The starting design is a nanobody modelled against a YjbQ family protein from Thermoprotei, with its CDR3 loop lying across a target strand and the neighbouring helix. All structures and changes in binding described here are predictions, not measurements.

Target: MPLGLRLARLTLDSPGYTAEDLTPAVLGLIRRQRLTNGVVTLYAASPGTAVVLIEYEPELLKDLEELIASLGGRSPVVSEALLGKEASAPVVRGSLETGRFKNFVFIDLSRSPGEKEVVAVLEGVFEGG

Starting design: QVQLVESGGGLVQAGDSLRLSCAASGRNLRPLAMAWFRQAPGKEREFVAAIRGRKGNTYYADSVRGRFTISKDNAKNTVNLRMNSLKSEDTAIYYCAASHYSLDLDDISEDDFDYWGQGTQVTVSS

In silico complex, binder last:
Amino acid sequence: MPLGLRLARLTLDSPGYTAEDLTPAVLGLIRRQRLTNGVVTLYAASPGTAVVLIEYEPELLKDLEELIASLGGRSPVVSEALLGKEASAPVVRGSLETGRFKNFVFIDLSRSPGEKEVVAVLEGVFEGG
Amino acid sequence: QVQLVESGGGLVQAGDSLRLSCAASGRNLRPLAMAWFRQAPGKEREFVAAIRGRKGNTYYADSVRGRFTISKDNAKNTVNLRMNSLKSEDTAIYYCAASHYSLDLDDISEDDFDYWGQGTQVTVSS
């Protein structure tokens, strides 16, 4: 089976300074593109945003926010660099292998409401094409 | 914890018009994609109409193009479907769907939507 590449751009309407679980979107893309074995990568394309693999749990996300604020201060550029712009997880037999208690979490560190973009890259073997 | 509630369904005669509404409630939901799907008895659920993105680009199935109009009220987080010139073939349960994100893909898939309503029945008698 030849290796393929699929790209999709997700746009979110962020209120600013928020976190959003993108795991449902990733699962939807895996299903509609029929990715069977490979990797999914999300890249936070908008300034002041990041994507991390973490449990989508309020206390944990609050702890992360507090740590990032103490390290990056008032610099969204430094803070997004500390969190990271991308996260990846394998897909095995059509199943997303993020590990136990891990979700693709989009984090908007900006206080600028508006449209934010995430690029999804699917690489691997696609059933039927 | 987002709930979609459809309203406006009912029994009408062929040639009539009907307006469906779908309201989103729960968390601070700002959906960038909302759609209507329908399922007739004994058939698979099919796409009807969608509205995606900040600009509100609209998409329609060929079977309803020119007769149905989808619109969105961002202040109320509602989507409406005005159905004109109804036919018996439009009889179905109509489902509202939504997601927080909009995809840049050319087609509309059920897999693009995270939240689904319980549906509202539309019955068109001849």
């Amino acid at each position: 089976m030849p290796l393929g590449l699929r790209l999709a751009r997700l746009t979110l309407d962020s209120p600013g300074y928020t976190a959003e679980d993108l795991t449902p979107a990733v699962l939807g893309l895996i299903r509609r593109q029929r990715l069977t074995n490979g990797v999914v990568t999300l890249y936070a394309a908008s300034p002041g945003t990041a994507v991390v693999l973490i449990e989508y749990e309020p206390e944990l996300l609050k702890d992360l926010e507090e740590l990032i604020a103490s390290l990056g201060g008032r610099s969204p550029v430094v803070s997004e660099a500390l969190l990271g712009k991308e996260a990846s997880a394998p897909v095995v037999r059509g199943s997303l292998e993020t590990g136990r208690f891990k979700n693709f979490v989009f984090i908007d560190l900006s206080r600028s409401p508006g449209e934010k973009e995430v690029v999804a890259v699917l690489e691997g073997v696609f059933e039927g094409g | 914890q987002v709930q979609l509630v459809e309203s406006g369904g009912g029994l009408v005669q062929a040639g009539d018009s009907l307006r469906l509404s779908c309201a989103a409630s729960g968390r601070n939901l700002r959906p960038l994609a909302m759609a209507w799907f329908r399922q007739a008895p004994g058939k698979e659920r099919e796409f009807v109409a969608a509205i995606r993105g900040r600009k509100g680009n609209t998409y329609y199935a060929d079977s309803v193009r020119g007769r149905f109009t989808i619109s969105k009220d961002n202040a109320k987080n509602t989507v409406n479907l005005r159905m004109n010139s109804l036919k018996s073939e439009d009889t179905a349960i109509y489902y509202c769907a939504a997601s927080h994100y909009s995809l840049d893909l050319d087609d509309i898939s059920e897999d693009d939507f995270d939240y689904w309503g319980q549906g509202t029945q539309v019955t068109v008698s001849s």

Numbering runs sequentially along each chain, not by an antibody scheme, and mutations are always in the binder. In CDR3, S102 and D104 pair backbone to backbone with target T11 and R9. Binder Y101 and L103 cover target L10, while binder H100 rests against target E20. On the helix, target R32 touches binder L105 and forms salt bridges with binder D107 and D112, and target R31 pairs with binder D111. From CDR1, R30 and L32 meet the strand around target D13, and R54 of CDR2 reaches target E115.

Each mutant is made from, and compared with, the best design so far, called the template.

## Mutant 1: D112->F

D112->F, in CDR3, has a strongly negative predicted effect. The aspartate forms a salt bridge with target R32, which a bulky, uncharged phenylalanine cannot do. The mutant has no reliable placement on the target, suggesting that this charge pair helps anchor the loop.

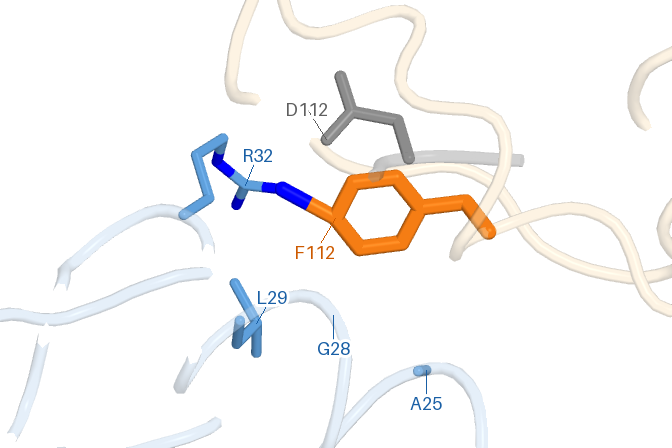
D112->F beside target A25, G28, L29 and R32, with the old side chain gray, the new one orange and target residues blue. Here and below, any dashes link polar atoms that lie close in one sampled model; the discussion ignores those that don't recur across predictions.

## Mutant 2: L105->F

With L105->F in CDR3, the nanobody is predicted to bind better. Leucine touches only target R32, whereas phenylalanine also reaches target A8 and L29. The ring probably fills a nonpolar space between strand and helix, outweighing the loss of binder R54's backbone hydrogen bond to target E115 and binder L103's contact with target L29. This mutant becomes the template.

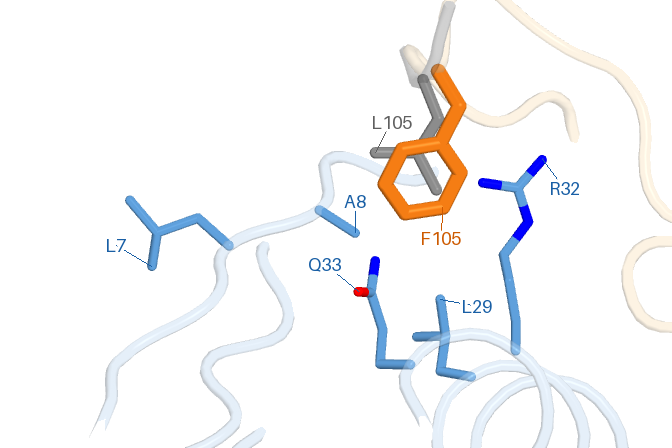
L105->F among target A8, L29 and R32.

## Mutant 3: D112->N

D112->N is predicted to bind far worse. Asparagine keeps roughly the shape of aspartate but lacks the charge for a salt bridge with target R32, and no dependable pose emerges. Since phenylalanine fares badly too, the missing charge is a likelier cause than size.

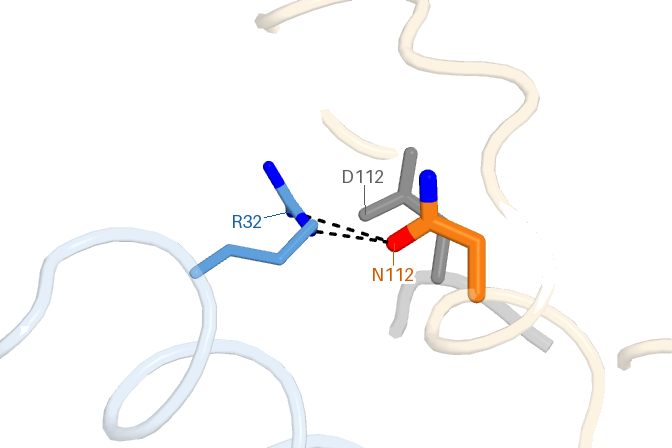
D112->N next to target R32.

## Mutant 4: S102->W

The predicted effect of S102->W, in CDR3, is strongly negative. The backbone bond to target T11 survives, but the large ring adds no contact. Binder D104 loses its packing and a hydrogen bond with target R9, and binder R30 loses its salt bridge with target D13. Although binder L103 regains target L29, the added bulk seems to disturb the fit along the strand.

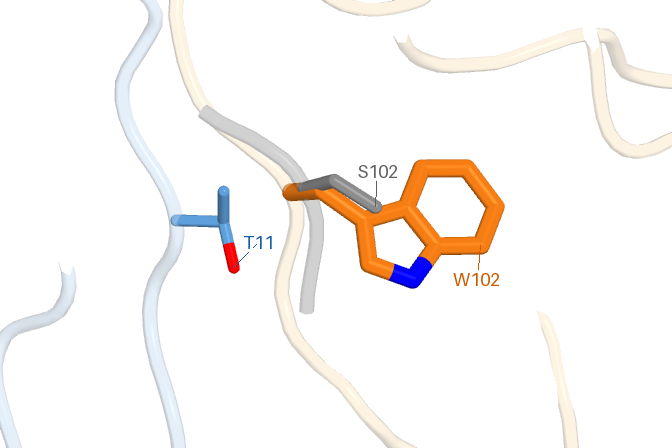
S102->W beside target T11.

## Mutant 5: R30->T/D104->I

Together, R30->T/D104->I make predicted binding much worse. In the template, binder R30 lies along target D13, S14 and P15, forming a salt bridge with the aspartate, and binder D104 hydrogen-bonds to target R9. The mutations remove charged side chains at both ends of the strand contact, and the nanobody can no longer be placed with confidence. Their separate shares are unknown.

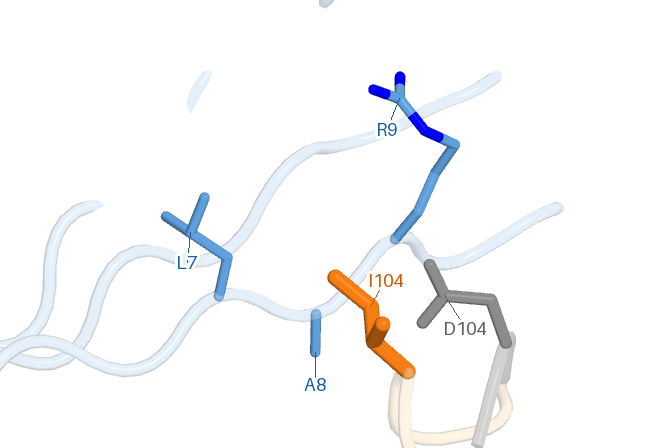
D104->I near target L7, A8 and R9, with the mutant laid onto the template's pose.

## Mutant 6: L103->Y

L103->Y, in CDR3, has a negative predicted effect. Tyrosine keeps leucine's contact with target L10, adds target L29 and hydrogen-bonds to the backbone of target A25. Binder Y101 gains contacts with target D21 and L22, and binder R54 recovers its bond to target E115. These gains do not explain the result: more contacts need not mean a better design.

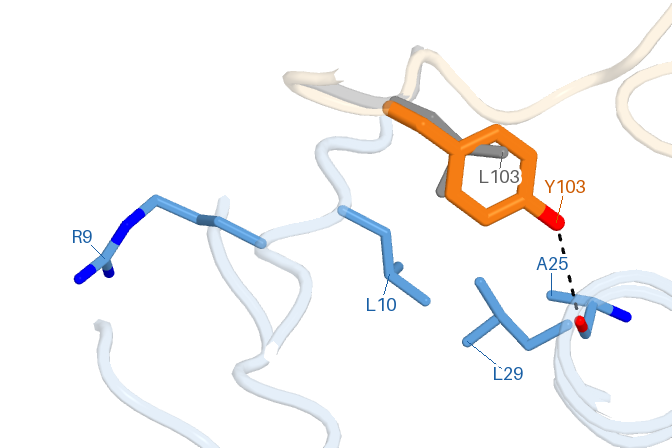
L103->Y among target R9, L10, A25 and L29.

## Mutant 7: F105->G

Predicted binding is far worse after F105->G. Glycine has no side chain to replace the ring's contacts with target A8, L29 and R32. Binder R54 and L103 recover the contacts they lost when phenylalanine arrived, but this apparently does little to offset the vacant space.

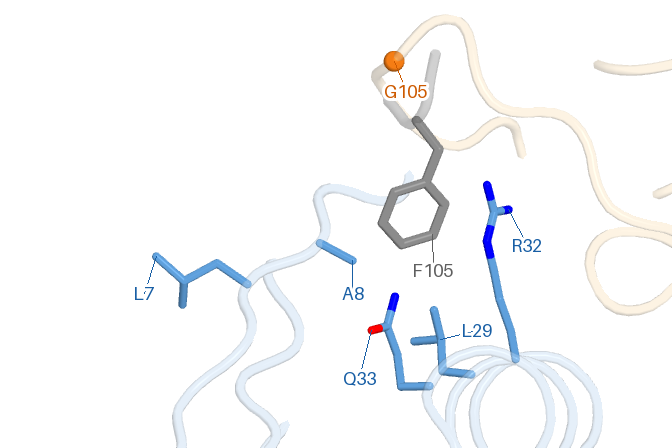
F105->G facing target A8, L29 and R32.

## Mutant 8: N28->R

N28->R, in CDR1, leaves predicted binding about the same. Asparagine has no lasting contact with the target, while the longer arginine hydrogen-bonds to target T18. A bond at the rim may be worth little because water can satisfy the same groups. The template keeps N28.

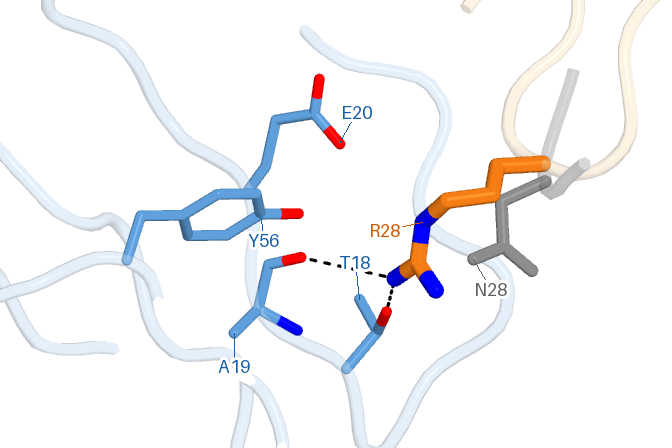
N28->R near target T18, A19, E20 and Y56.

## Mutant 9: D107->G

For D107->G, in CDR3, the predicted effect is strongly negative. Aspartate holds target R32 through both a salt bridge and a backbone hydrogen bond. Glycine removes the charge and may loosen the loop, either of which could explain why the mutant's pose is uncertain.

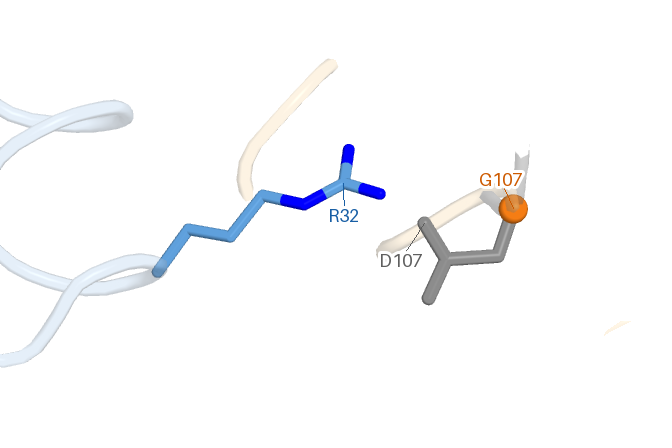
D107->G next to target R32.

## Mutant 10: H100->D/L103->Y

The CDR3 pair H100->D/L103->Y is predicted to bind worse. Histidine only grazes the target strand and E20 in this template, and aspartate grazes just the strand. Tyrosine again adds target L29 and the backbone of A25, while binder D111 loses contact with target G28. L103->Y is unfavorable alone, so this mutant says little about aspartate at 100.

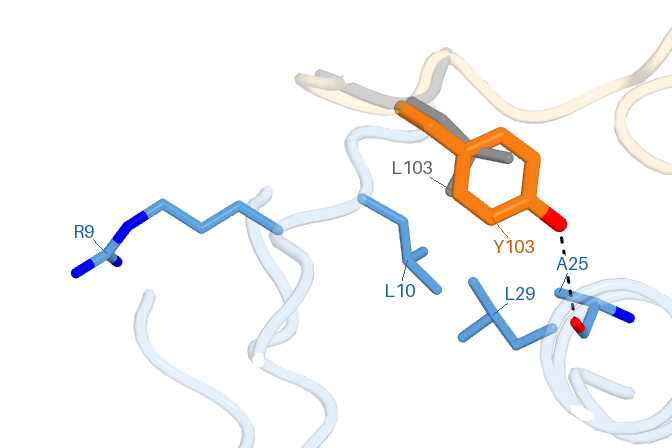
L103->Y in the double mutant, with target R9, L10, A25 and L29.

## Mutant 11: L32->N

The predicted effect of L32->N, in CDR1, is positive. Leucine lies against target T11, L12 and D13, and asparagine trades this packing for a hydrogen bond to target E115. Binder R54 regains its backbone bond to that glutamate, and binder L103 again touches target L29. A small amide plausibly suits this polar, acidic patch better than a hydrocarbon does. N32 joins F105 in the template.

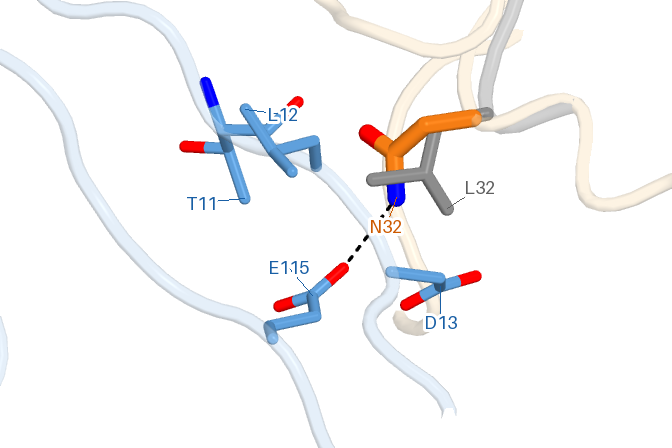
L32->N among target T11, L12, D13 and E115.

## Mutant 12: R54->E/H100->Y

R54->E/H100->Y is predicted to bind much worse. Binder R54 forms a salt bridge with target D13 in the template, and glutamate instead puts a negative charge near target D13 and E115. Binder H100 now hydrogen-bonds to target E20 and rests against it, whereas tyrosine merely brushes the strand. Repulsion and the lost bond may both contribute, despite a new salt bridge from binder R27 to target E20.

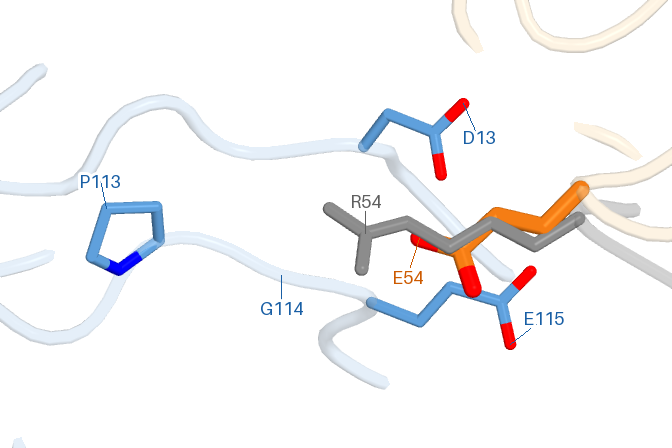
R54->E near target D13, P113, G114 and E115.

## Mutant 13: H100->M/F105->E

A strongly negative predicted effect follows H100->M/F105->E. Methionine loses histidine's hydrogen bond to target E20. Glutamate still touches target R32, but forms no salt bridge with it and gives up the ring's contacts with target A8 and L29. Either mutation could be responsible, and a nearby arginine evidently does not guarantee an acid a partner.

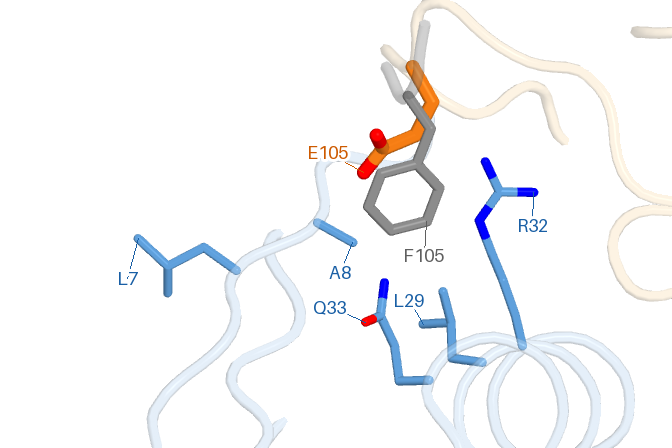
F105->E facing target A8, L29 and R32.

## Mutant 14: H100->Y

On its own, H100->Y is predicted to bind far worse. The hydrogen bond and packing with target E20 disappear, and tyrosine only skims target T11 and L12. Binder R30 also leaves target P15, and binder N32 switches from target E115 to the backbone of T11. The compact histidine seems to fit where the longer ring cannot. Because this mutation is so costly alone, mutant 12 does not establish the cost of R54->E.

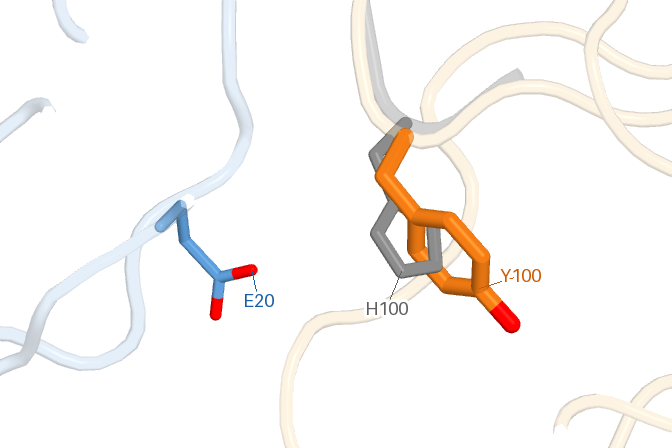
H100->Y beside target E20.

## Mutant 15: F105->L/D112->K

F105->L/D112->K has a strongly negative predicted effect. The ring that reaches target A8 and L29 is gone, a positive charge replaces an acidic partner of target R32, and no trustworthy pose remains. Since the starting design docks with leucine at 105, and other replacements of D112 also unsettle the pose, lysine is the likelier main cause.

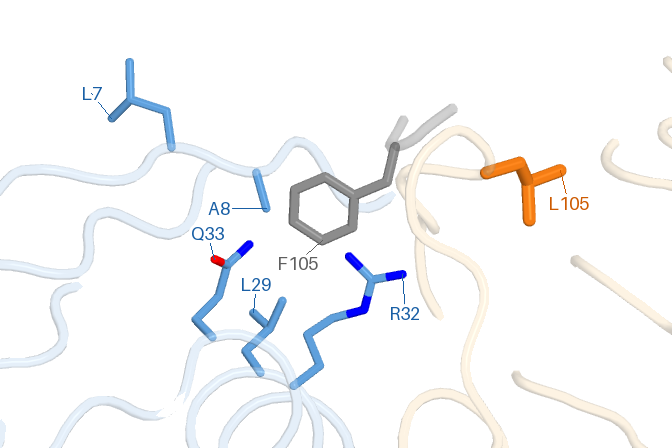
F105->L near target A8, L29 and R32, with the mutant laid onto the template's pose.

## Mutant 16: S99->A/D114->T

With S99->A/D114->T, both in CDR3, predicted binding is better. Neither serine nor alanine at 99 keeps contact with the target. At 114, aspartate hardly reaches target P24, while threonine settles against it, perhaps because its methyl group suits the proline ring. Binder N32 exchanges target E115 for the backbone of target T11. Alanine could help indirectly by shaping the loop, so the credit belongs to the pair, and both enter the template.

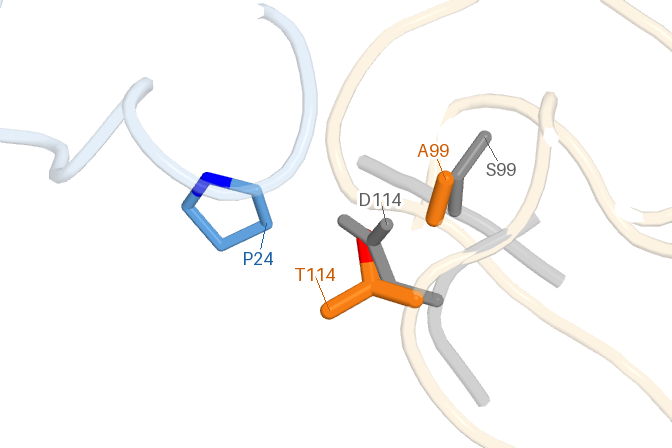
S99->A/D114->T with target P24.

## Mutant 17: R54->W/F105->W

The predicted effect of R54->W/F105->W is strongly negative. At 54, tryptophan keeps the contacts with target E115 but loses target G114 and the salt bridge to D13. At 105, it retains phenylalanine's partners and adds target Q33. The lost charge pair is a plausible cause, though the larger ring at 105 might also fit poorly, and neither mutation is tested alone.

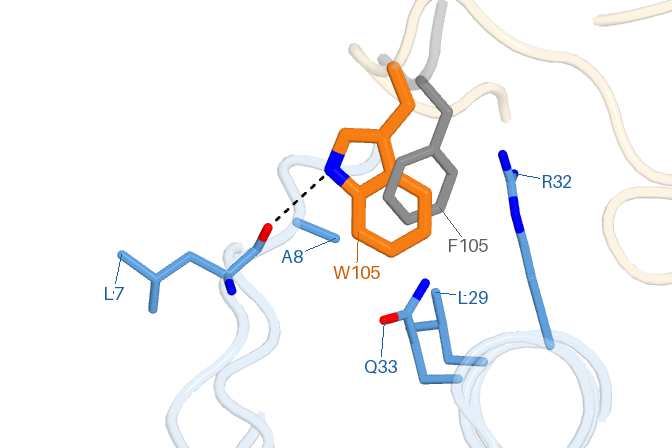
F105->W among target A8, L29, R32 and Q33.

## Mutant 18: F105->I

F105->I is predicted to bind worse. Like leucine, isoleucine touches target R32 but falls short of target A8 and L29. Binder D104 also loses its packing and a hydrogen bond with target R9, and binder D107 loses its salt bridge with target R32. A nonpolar side chain appears insufficient here without the ring's reach.

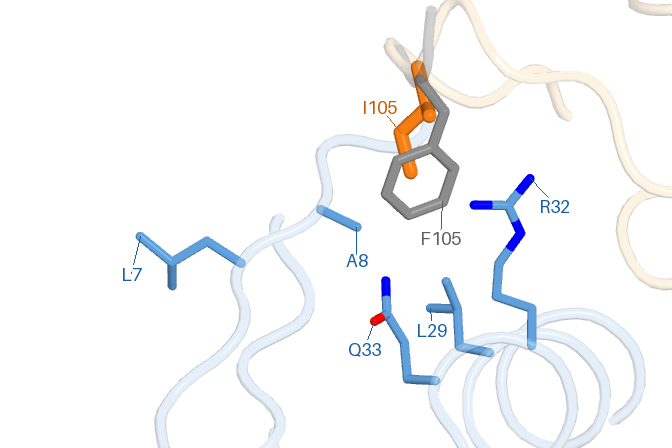
F105->I facing target A8, L29 and R32.

## The final design

The best design is mutant 16, which carries L32->N/S99->A/L105->F/D114->T. It is predicted to bind far better than the starting design, and its interface is modelled with confidence.

Final design: QVQLVESGGGLVQAGDSLRLSCAASGRNLRPNAMAWFRQAPGKEREFVAAIRGRKGNTYYADSVRGRFTISKDNAKNTVNLRMNSLKSEDTAIYYCAAAHYSLDFDDISEDDFTYWGQGTQVTVSS

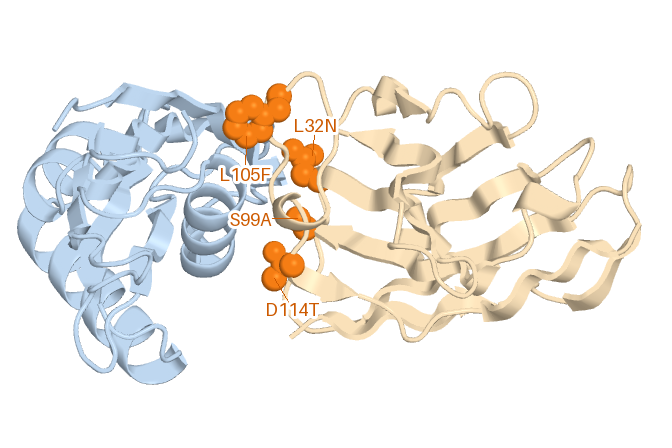
The whole final complex, with the target pale blue, the binder pale orange and the side chains that differ from the start as orange spheres.

## What this target wants from a binder

The predictions favor a CDR3 that grips both helix and strand. At the helix, they favor acids at binder 107 and 112 around target R32, and even a neutral amide at 112 is costly. Binder D111 pairs with target R31, though it is never varied. At binder 105, phenylalanine is preferred for spanning target A8, L29 and R32. Along the strand, binder S102 and D104 supply backbone pairing while Y101 and L103 cover target L10.

Toward the target's acidic residues, the favored binder has histidine at 100 for target E20, a small polar asparagine at 32 and, on less direct evidence, arginine at 54 for target D13. Alanine at 99 and threonine at 114 are favored as a pair, with the threonine against target P24.

The predictions argue against removing the acids around target R32, replacing the ring at binder 105 with a smaller side chain, or introducing tryptophan at 102 or tyrosine at 100 or 103, even where the larger residue adds contacts.